# Redesigning a nanobody against ribonuclease P protein

The target is the ribonuclease P protein component from Actinomycetota.

Target sequence: MLARENRLRTAEDFRSTMKHGRKATNQHLVIYLNRVDSPHPPRFGFVVAKTVGSAVQRNLVKRRSRAAIRERLSSFQTGDSLVLRALPGLPGLSWNEFLEELDQSLAKLAVSEIR

Starting nanobody, numbered sequentially along its chain: QGQLVESGGGLVQPGGSLRLSCADAGDFFSAYQFAWYRQAPGKERELVARIYGSTVTDYADFVKGRFTISRDNAKSTLYLQMNSLKPEDTAMYYCARGKMLRSEPDYWGQGTRVTVSA

Computed backbone of the complex, before any changes:
């Protein structure tokens, strides 16, 4: 999945990313990206509350999210912190629908970070 | 190792139209931003249009209103609709693929030639 060095670990890291990061909202997920000048490797966290679904469904969302981020890891740089927050309905999407929402959300952030 | 293949170039009269296509054989097409660049003889390669997501686009000032970039993620294909073509649009046109959150392209297609002449 994701290497240990690429994981957000503490509650404070999650809160800081969601408070200070740029936000992109889609129908079934929200992405926060905080890009700072720091030597840490890119780090990722996933927030999947019980309202999102059953334990099996929540585990599916986490596994899909980690796999999708792993394939896109080179899009991120040192000092990046990202949180993906799942919303109700996300477990019901197909793999391709999930990737499309994630990638459209990243595209919204790309306009802010690149333009 | 480019997996990008452009097509749709050709000879066209001023005022005419062309639709360029760029097929990406790679996986995860939706994860990338794409762009069209052009290079006329003796000139530097210049950005024509960029698309980050399905609807998030940028255009160079010289082509706004005449060209439209689009993508079809299901077909892993990028398009450039070129209308109201002028002789100064004559160039090799290249598609380029880049990581969504990075500015520089990863790699380029081989190009397709567009010639606009009477």
């Amino acid at each position: 999945m994701l290497a240990r060095e690429n994981r957000l670990r503490t509650a404070e890291d999650f809160r800081s990313t969601m408070k200070h990061g740029r936000k992109a909202t889609n129908q079934h997920l929200v992405i926060y990206l905080n890009r700072v000048d720091s030597p840490h490797p890119p780090r990722f966290g996933f927030v999947v509350a019980k309202t999102v679904g059953s334990a099996v469904q929540r585990n599916l969302v986490k596994r899909r999210s980690r796999a999708a981020i792993r394939e896109r890891l080179s899009s991120f740089q040192t000092g990046d912190s990202l949180v993906l927050r799942a919303l109700p309905g996300l477990p019901g999407l197909s793999w391709n629908e999930f990737l499309e929402e994630l990638d459209q959300s990243l595209a919204k952030l790309a306009v802010s970070e690149i333009r | 190792q480019g997996q990008l293949v452009e097509s749709g170039g050709g000879l066209v009269q001023p005022g005419g139209s062309l639709r360029l296509s760029c097929a990406d054989a790679g996986d995860f097409f939706s994860a990338y931003q794409f762009a069209w660049y052009r290079q006329a003889p003796g000139k530097e390669r210049e950005l024509v249009a960029r698309i980050y997501g399905s609807t998030v686009t940028d255009y160079a000032d010289f082509v706004k209103g005449r060209f439209t970039i689009s993508r079809d993620n299901a077909k892993s294909t990028l398009y450039l609709q070129m209308n109201s073509l002028k002789p100064e649009d004559t160039a090799m046109y290249y598609c380029a693929r880049g990581k969504m959150l990075r500015s520089e392209p990863d790699y380029w297609g081989q190009g397709t030639r567009v010639t606009v002449s009477a």

All the structures and binding effects here come from computation, with none measured in a lab.

## What does Val56Gly + Lys99Ser do?

This pair comes out far behind the starting design in the prediction. The binder's Val56, in the CDR2 loop, originally rests against target Val111, and its Lys99, in CDR3, against target Ser74 and Ser75. With both shortened, the nanobody cannot be placed reliably, and neither replacement can be blamed alone. The start remains the parent sequence, the best design so far on which each trial builds.

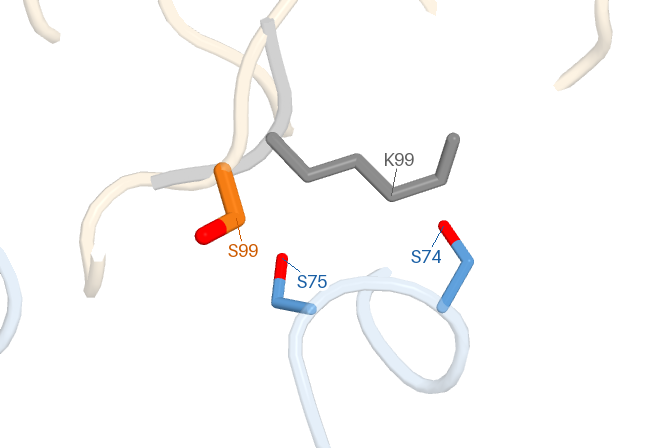
Lys99Ser is shown beside target Ser74 and Ser75, with the old side chain gray, the new one orange and target residues blue. The close-ups each come from a single predicted structure, whose polar contacts are dashed; the text goes by what most predictions agree on, which may be fewer bonds.

## How does Leu101Trp fare?

The modelled interface deteriorates sharply. Leu101 in CDR3 nestles against target Ser75, Phe76, Leu109 and Ala110, while its backbone hydrogen-bonds to Arg35 and Ser75. Tryptophan yields no dependable binding arrangement, perhaps because its double ring is too bulky for this largely hydrophobic spot.

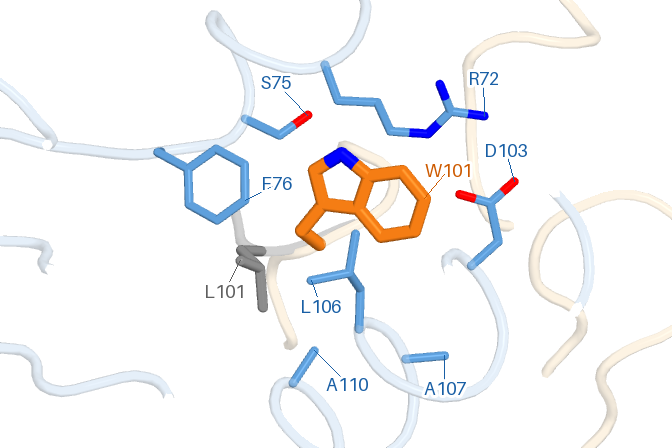
Leu101Trp appears among target residues including Ser75, Phe76 and Ala110.

## What comes of Arg102Phe?

It is expected to reduce affinity greatly. Arg102 in CDR3 lies against target Ser75 and hydrogen-bonds to the backbone of Ser74 and Phe76. A phenyl ring cannot donate such bonds, which may be why the binder's placement becomes uncertain.

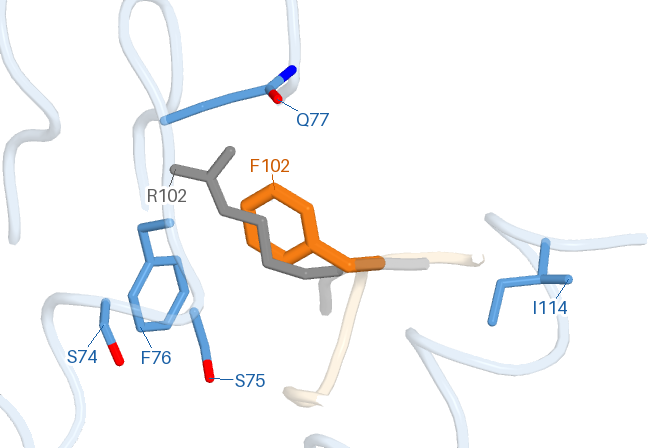
Arg102Phe is drawn with target Ser74 through Gln77 and Ile114.

## And Arg102Gly?

This trial scores below the parent sequence. Glycine makes no lasting contact with the target, and the binder's Ser54 also loses its backbone hydrogen bond to target Gln104. The setback is smaller than with phenylalanine, suggesting that an unsuitable side chain costs more here than a missing one.

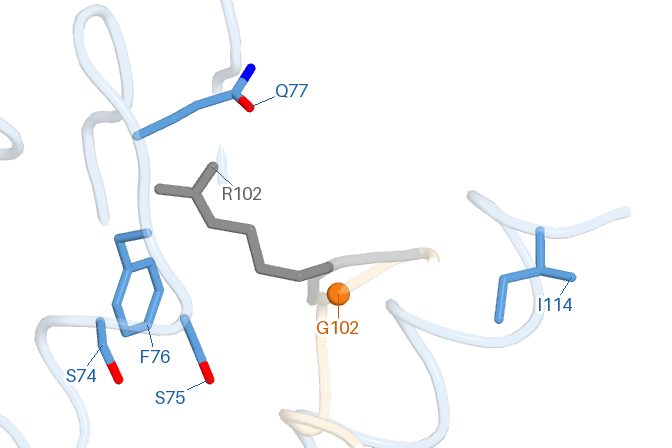
Arg102Gly is seen alongside target Ser74 through Gln77 and Ile114.

## Does Lys99Gly change anything?

The prediction is about level, so the parent sequence stays. Where lysine leans on target Ser74 and Ser75, glycine only grazes Ser75. Elsewhere, some hydrogen bonds disappear and new packing appears, including binder Leu101 against target Leu33. The lysine side chain seems dispensable.

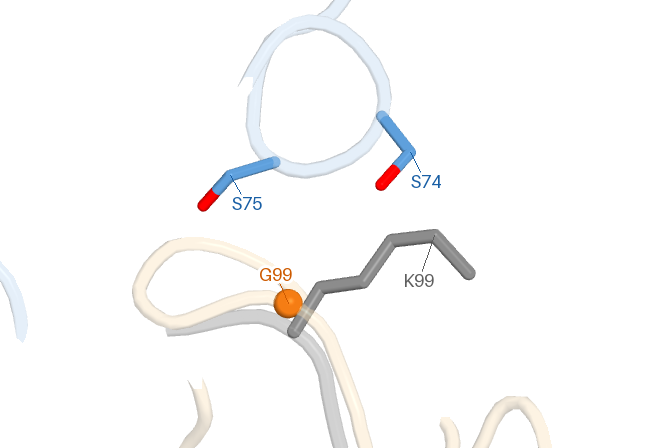
Lys99Gly is shown next to target Ser74 and Ser75.

## What about Lys99Leu?

This replacement is expected to hurt. Leucine touches the same target serines as lysine, so the contacts do not explain the result. Possibly a greasy group suits these polar surroundings less than either a charged side chain or none.

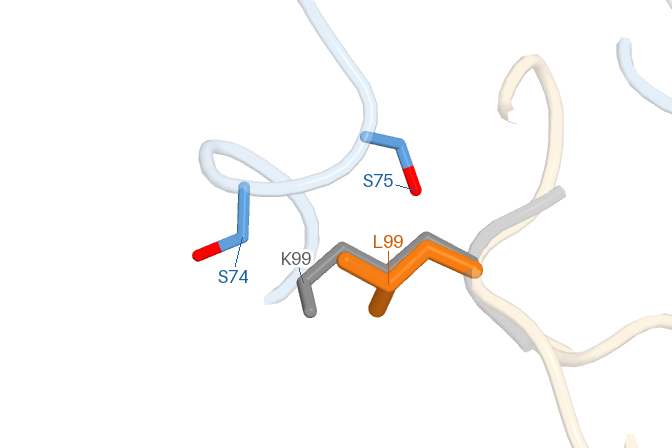
Lys99Leu appears with target Ser74 and Ser75.

## Where does Ser30Asn + Tyr52Leu land?

It comes out ahead in the prediction and becomes the parent sequence. In CDR2, Leu52 keeps tyrosine's contacts with target Ala107, Ala110 and Val111, a nonpolar helix face that plausibly suits leucine. In CDR1, Ser30's hydrogen bond to target Asp103 gives way to Asn30 brushing Glu100 and Asp103.

The binder's Leu101 gains contact with target Leu33, while its Ala31, Ser54 and framework Asn73 lose hydrogen bonds. Since the replacements arrive together, neither can claim the credit.

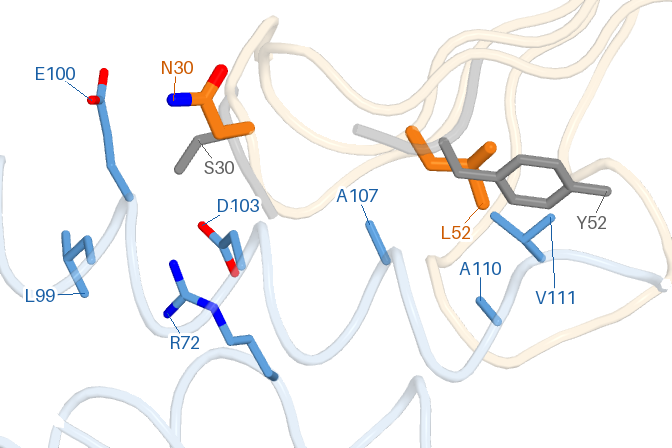
Tyr52Leu + Ser30Asn is drawn with target residues including Glu100, Asp103, Ala107, Ala110 and Val111.

## What happens with Leu101Val?

It scores far below the parent sequence. Leu101 now touches target Leu33, Ser75, Phe76 and Ala110, with its backbone bonded to Arg35. Valine leaves no convincing complex. It is shorter and branches nearer the backbone, so, taken with tryptophan, it suggests that shape matters here as well as hydrophobicity.

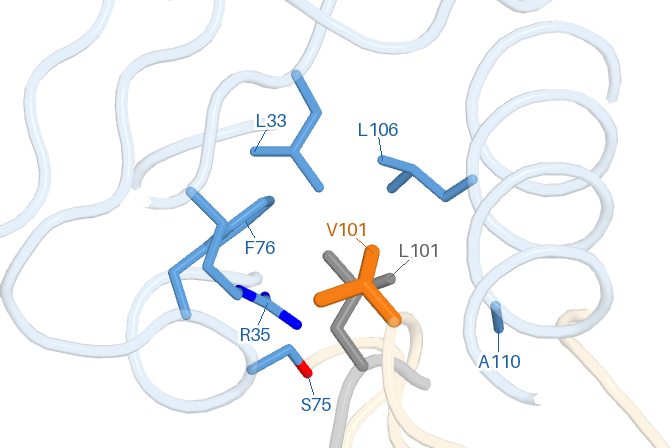
Leu101Val is shown among target residues including Leu33, Arg35, Phe76 and Ala110.

## How does Ala31Arg compare?

The modelled interface improves, and Arg31 joins the parent sequence. This CDR1 position sits against target Arg72 both before and after, so no new contact accounts for the gain. A longer side chain may offer more packing surface, although charge alone would argue against pairing arginines.

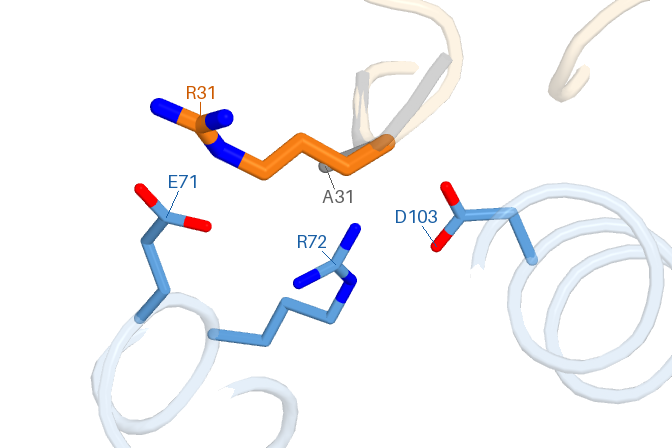
Ala31Arg appears beside target Glu71, Arg72 and Asp103.

## What does Lys99Gly + Arg102Tyr do?

The pair is expected to hurt badly. In the parent sequence, Lys99 meets target Ser74 and Ser75, while Arg102 bonds to the nearby target backbone and touches Ser75 and Gln77. The variant finds no reliable position. Lys99Gly alone was neutral in an earlier background, so suspicion falls on replacing the arginine.

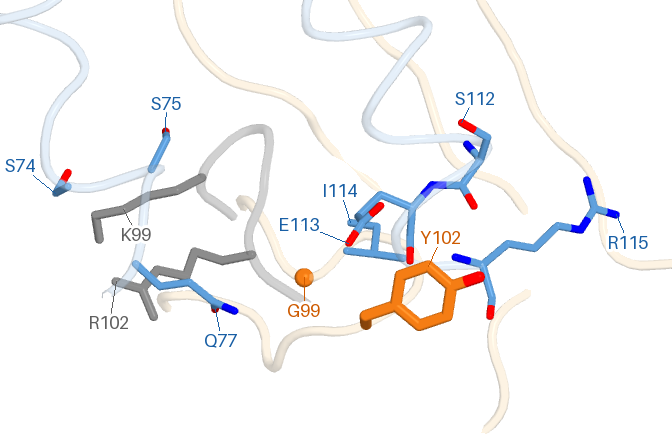
Arg102Tyr + Lys99Gly is laid onto the earlier design's pose, near target Ser74, Ser75, Gln77 and Ser112 through Arg115.

## And Lys99His + Leu101Val?

This trial falls far behind in the prediction. Neither Lys99's contacts with the target serines nor Leu101's fit against target Leu33 and Phe76 has a trustworthy counterpart in the variant. Leu101Val was already very costly alone and could explain the drop, leaving histidine's effect unknown.

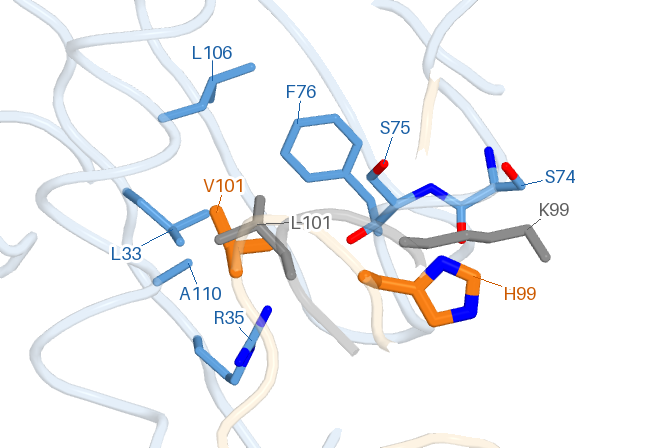
Leu101Val + Lys99His is seen with target residues including Leu33, Ser74, Ser75 and Phe76.

## How does Arg102Thr turn out?

Predicted affinity drops steeply, and the binder has no clear docking position. Threonine can form hydrogen bonds, but is probably too short to reach the backbone of target Ser74 and Phe76 as arginine does. Polarity alone appears insufficient.

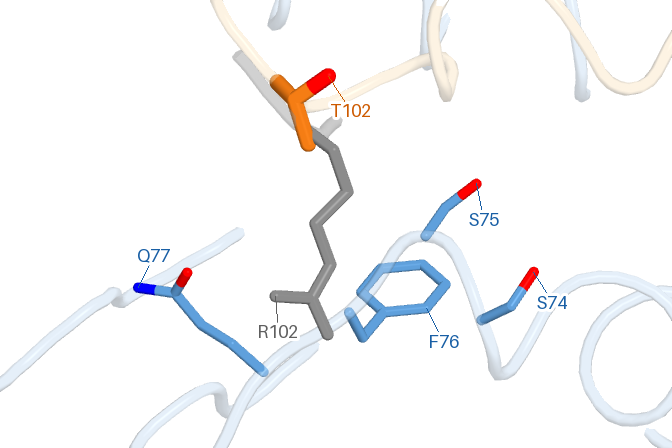
Arg102Thr is drawn beside target Ser74, Ser75, Phe76 and Gln77.

## What follows from Met100Gly + Arg102Leu?

The modelled interface deteriorates severely, leaving the complex ill defined. Met100 in CDR3 normally lies against target Leu106 and Ala107, with a backbone hydrogen bond to Ser75. Glycine removes that hydrophobic side chain, and leucine cannot supply Arg102's hydrogen bonds. Methionine's share of the loss cannot be separated out.

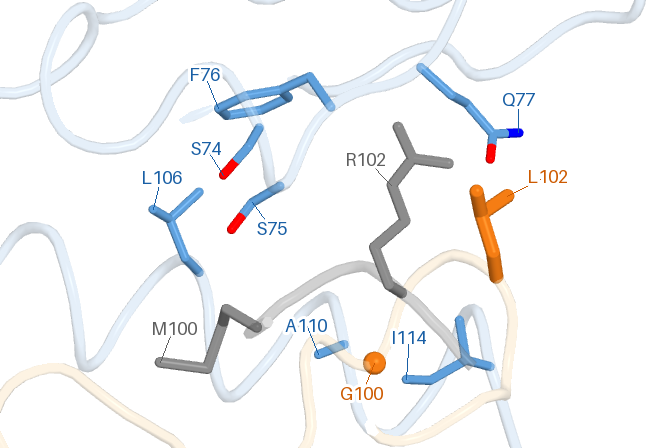
Arg102Leu + Met100Gly is laid onto the earlier design's pose, with target residues including Ser74, Ser75, Phe76 and Leu106.

## What is the effect of Gly53Leu?

It scores far below the parent sequence. Gly53 in CDR2 just skims target Ala107, whereas leucine meets Arg72 and the binder shifts. Its Leu52 trades target Ala107 for Asp103, and its Ser54 gains contacts, but Asn30 loses a hydrogen bond to target Glu100 and Arg31 parts from Arg72. Glycine's small size probably permits the original fit.

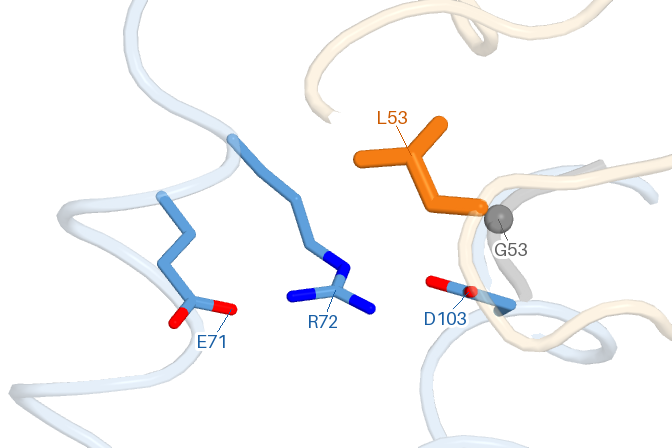
Gly53Leu is shown with target Glu71, Arg72 and Asp103, with the old binder laid onto the new pose.

## Does Ser54Thr make a difference?

It roughly ties in the prediction, and serine is kept. Either hydroxyl side chain at this CDR2 position hydrogen-bonds to target Glu100, which likely explains the tolerance. The binder's Asn30 loses its own bond to that glutamate without evident net cost.

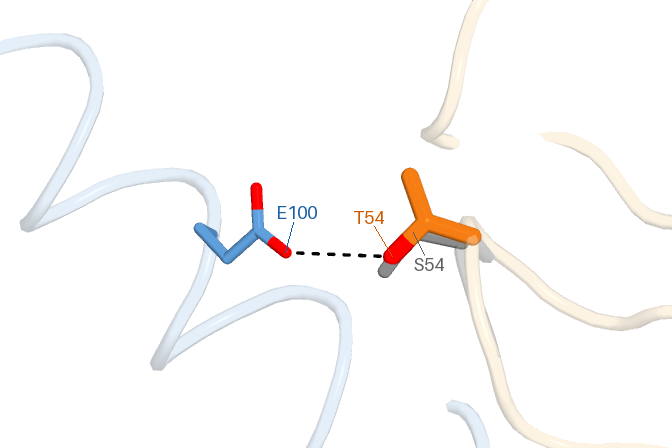
Ser54Thr appears next to target Glu100.

## How does Arg50Val + Leu101Tyr fare?

The pair is expected to reduce affinity sharply. Arg50 in CDR2 touches target Ile114 in the parent sequence, and Leu101 fills the space by target Leu33, Phe76 and Ala110. Afterward, no credible placement emerges. An oversized ring at position 101 would echo the tryptophan trial, though Arg50Val may contribute too.

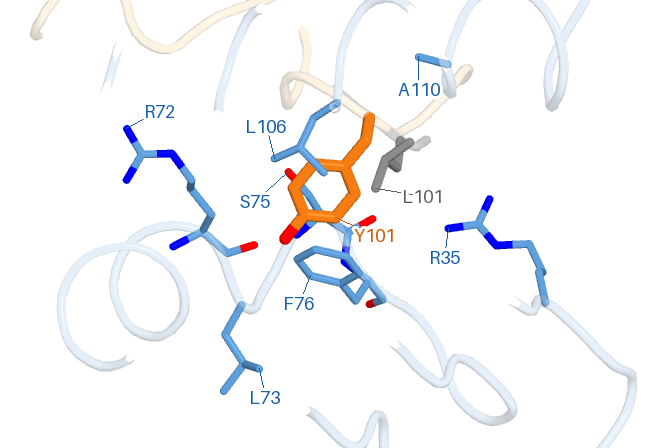
Leu101Tyr is laid onto the earlier design's pose, among target residues including Arg35, Ser75, Phe76 and Ala110.

## What about Phe29Ser?

This replacement is expected to help and enters the parent sequence. Neither residue at this CDR1 position holds a steady contact with the target, yet the binder's Leu101 regains its backbone hydrogen bond to target Ser75. The effect is presumably indirect, perhaps through how the loops settle.

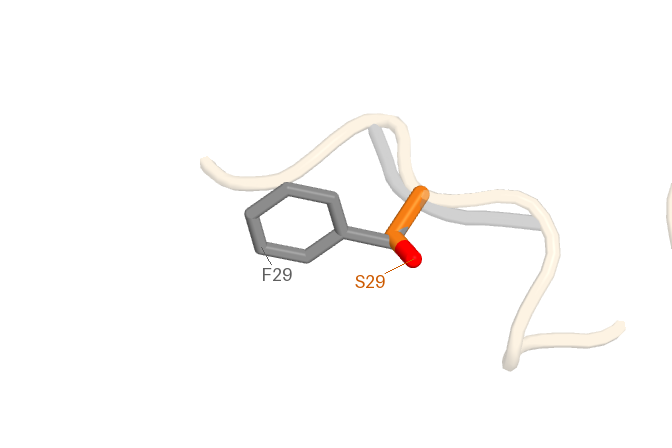
Phe29Ser is shown with no target residue close enough to draw.

## Where does Asn30Lys land?

It comes out behind in the prediction, so asparagine stays. Lysine turns the hydrogen bond with target Glu100 into a salt bridge, but binder Leu52 loses contact with target Ala110, and Leu101 loses its backbone bond to target Ser75. Accommodating the longer side chain may cost more than the charge pair returns.

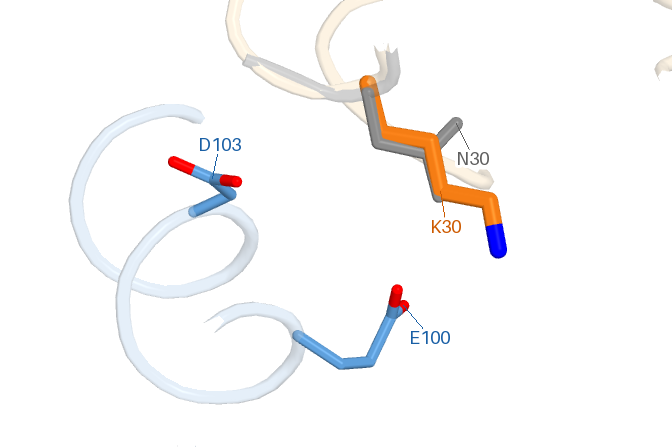
Asn30Lys is drawn with target Glu100 and Asp103.

## What does Asp58Thr do?

It scores about even with the parent sequence and is not carried forward. Asp58 in CDR2 began with a salt bridge to target Arg115, but now rests against Val111, as does threonine, so its charge seems unnecessary. Binder Leu52 also loses target Ala110, and binder Arg31 comes close to the like charge of target Arg72.

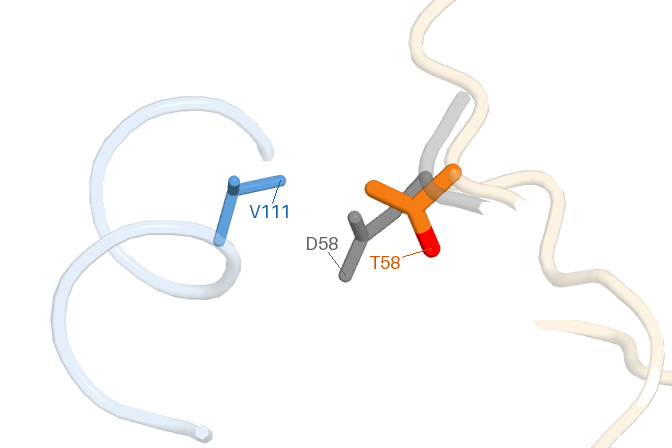
Asp58Thr is seen beside target Val111.

## Ser30Asn + Tyr52Leu + Ala31Arg + Phe29Ser together

The best design carries these four replacements. It scores far above the start, and its interface is predicted with confidence.

Final sequence: QGQLVESGGGLVQPGGSLRLSCADAGDFSNRYQFAWYRQAPGKERELVARILGSTVTDYADFVKGRFTISRDNAKSTLYLQMNSLKPEDTAMYYCARGKMLRSEPDYWGQGTRVTVSA

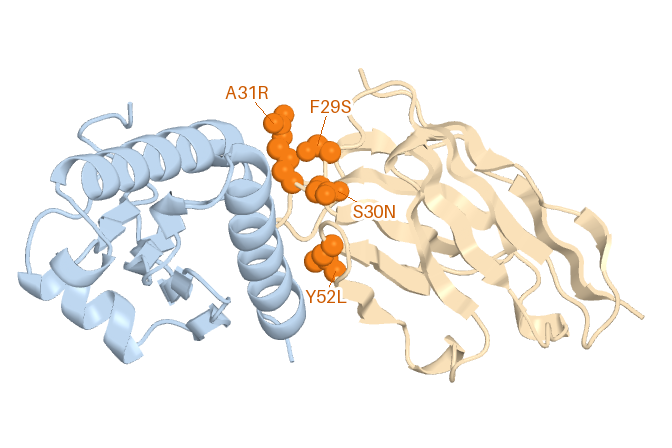
The whole final complex has the target in pale blue and the binder in pale orange, with side chains that differ from the start as orange spheres.

## What this target wants from a binder

The predictions favor preserving the binder's CDR3 anchors. Position 101 suits leucine, fitted against target Leu33, Ser75, Phe76 and Ala110, with backbone bonds to Arg35 and Ser75. Position 102 suits arginine, a long hydrogen-bond donor that reaches the backbone of target Ser74 and Phe76. Binder Met100 adds hydrophobic contact with target Leu106 and Ala107, though it is never tested alone.

In CDR2, the favored design lays nonpolar Leu52 and Val56 on the target helix around Ala107 and Val111, keeps glycine at 53, and offers target Glu100 a small hydroxyl side chain from 54. In CDR1, it has serine at 29, Asn30 bonded to target Glu100, and Arg31 against target Arg72.

The predictions tolerate glycine at binder position 99 and threonine at 54 or 58. They argue against valine or large rings at 101, replacing Arg102, leucine at 53 or 99, and lysine at 30. Even an attractive new contact should be weighed against what it displaces elsewhere.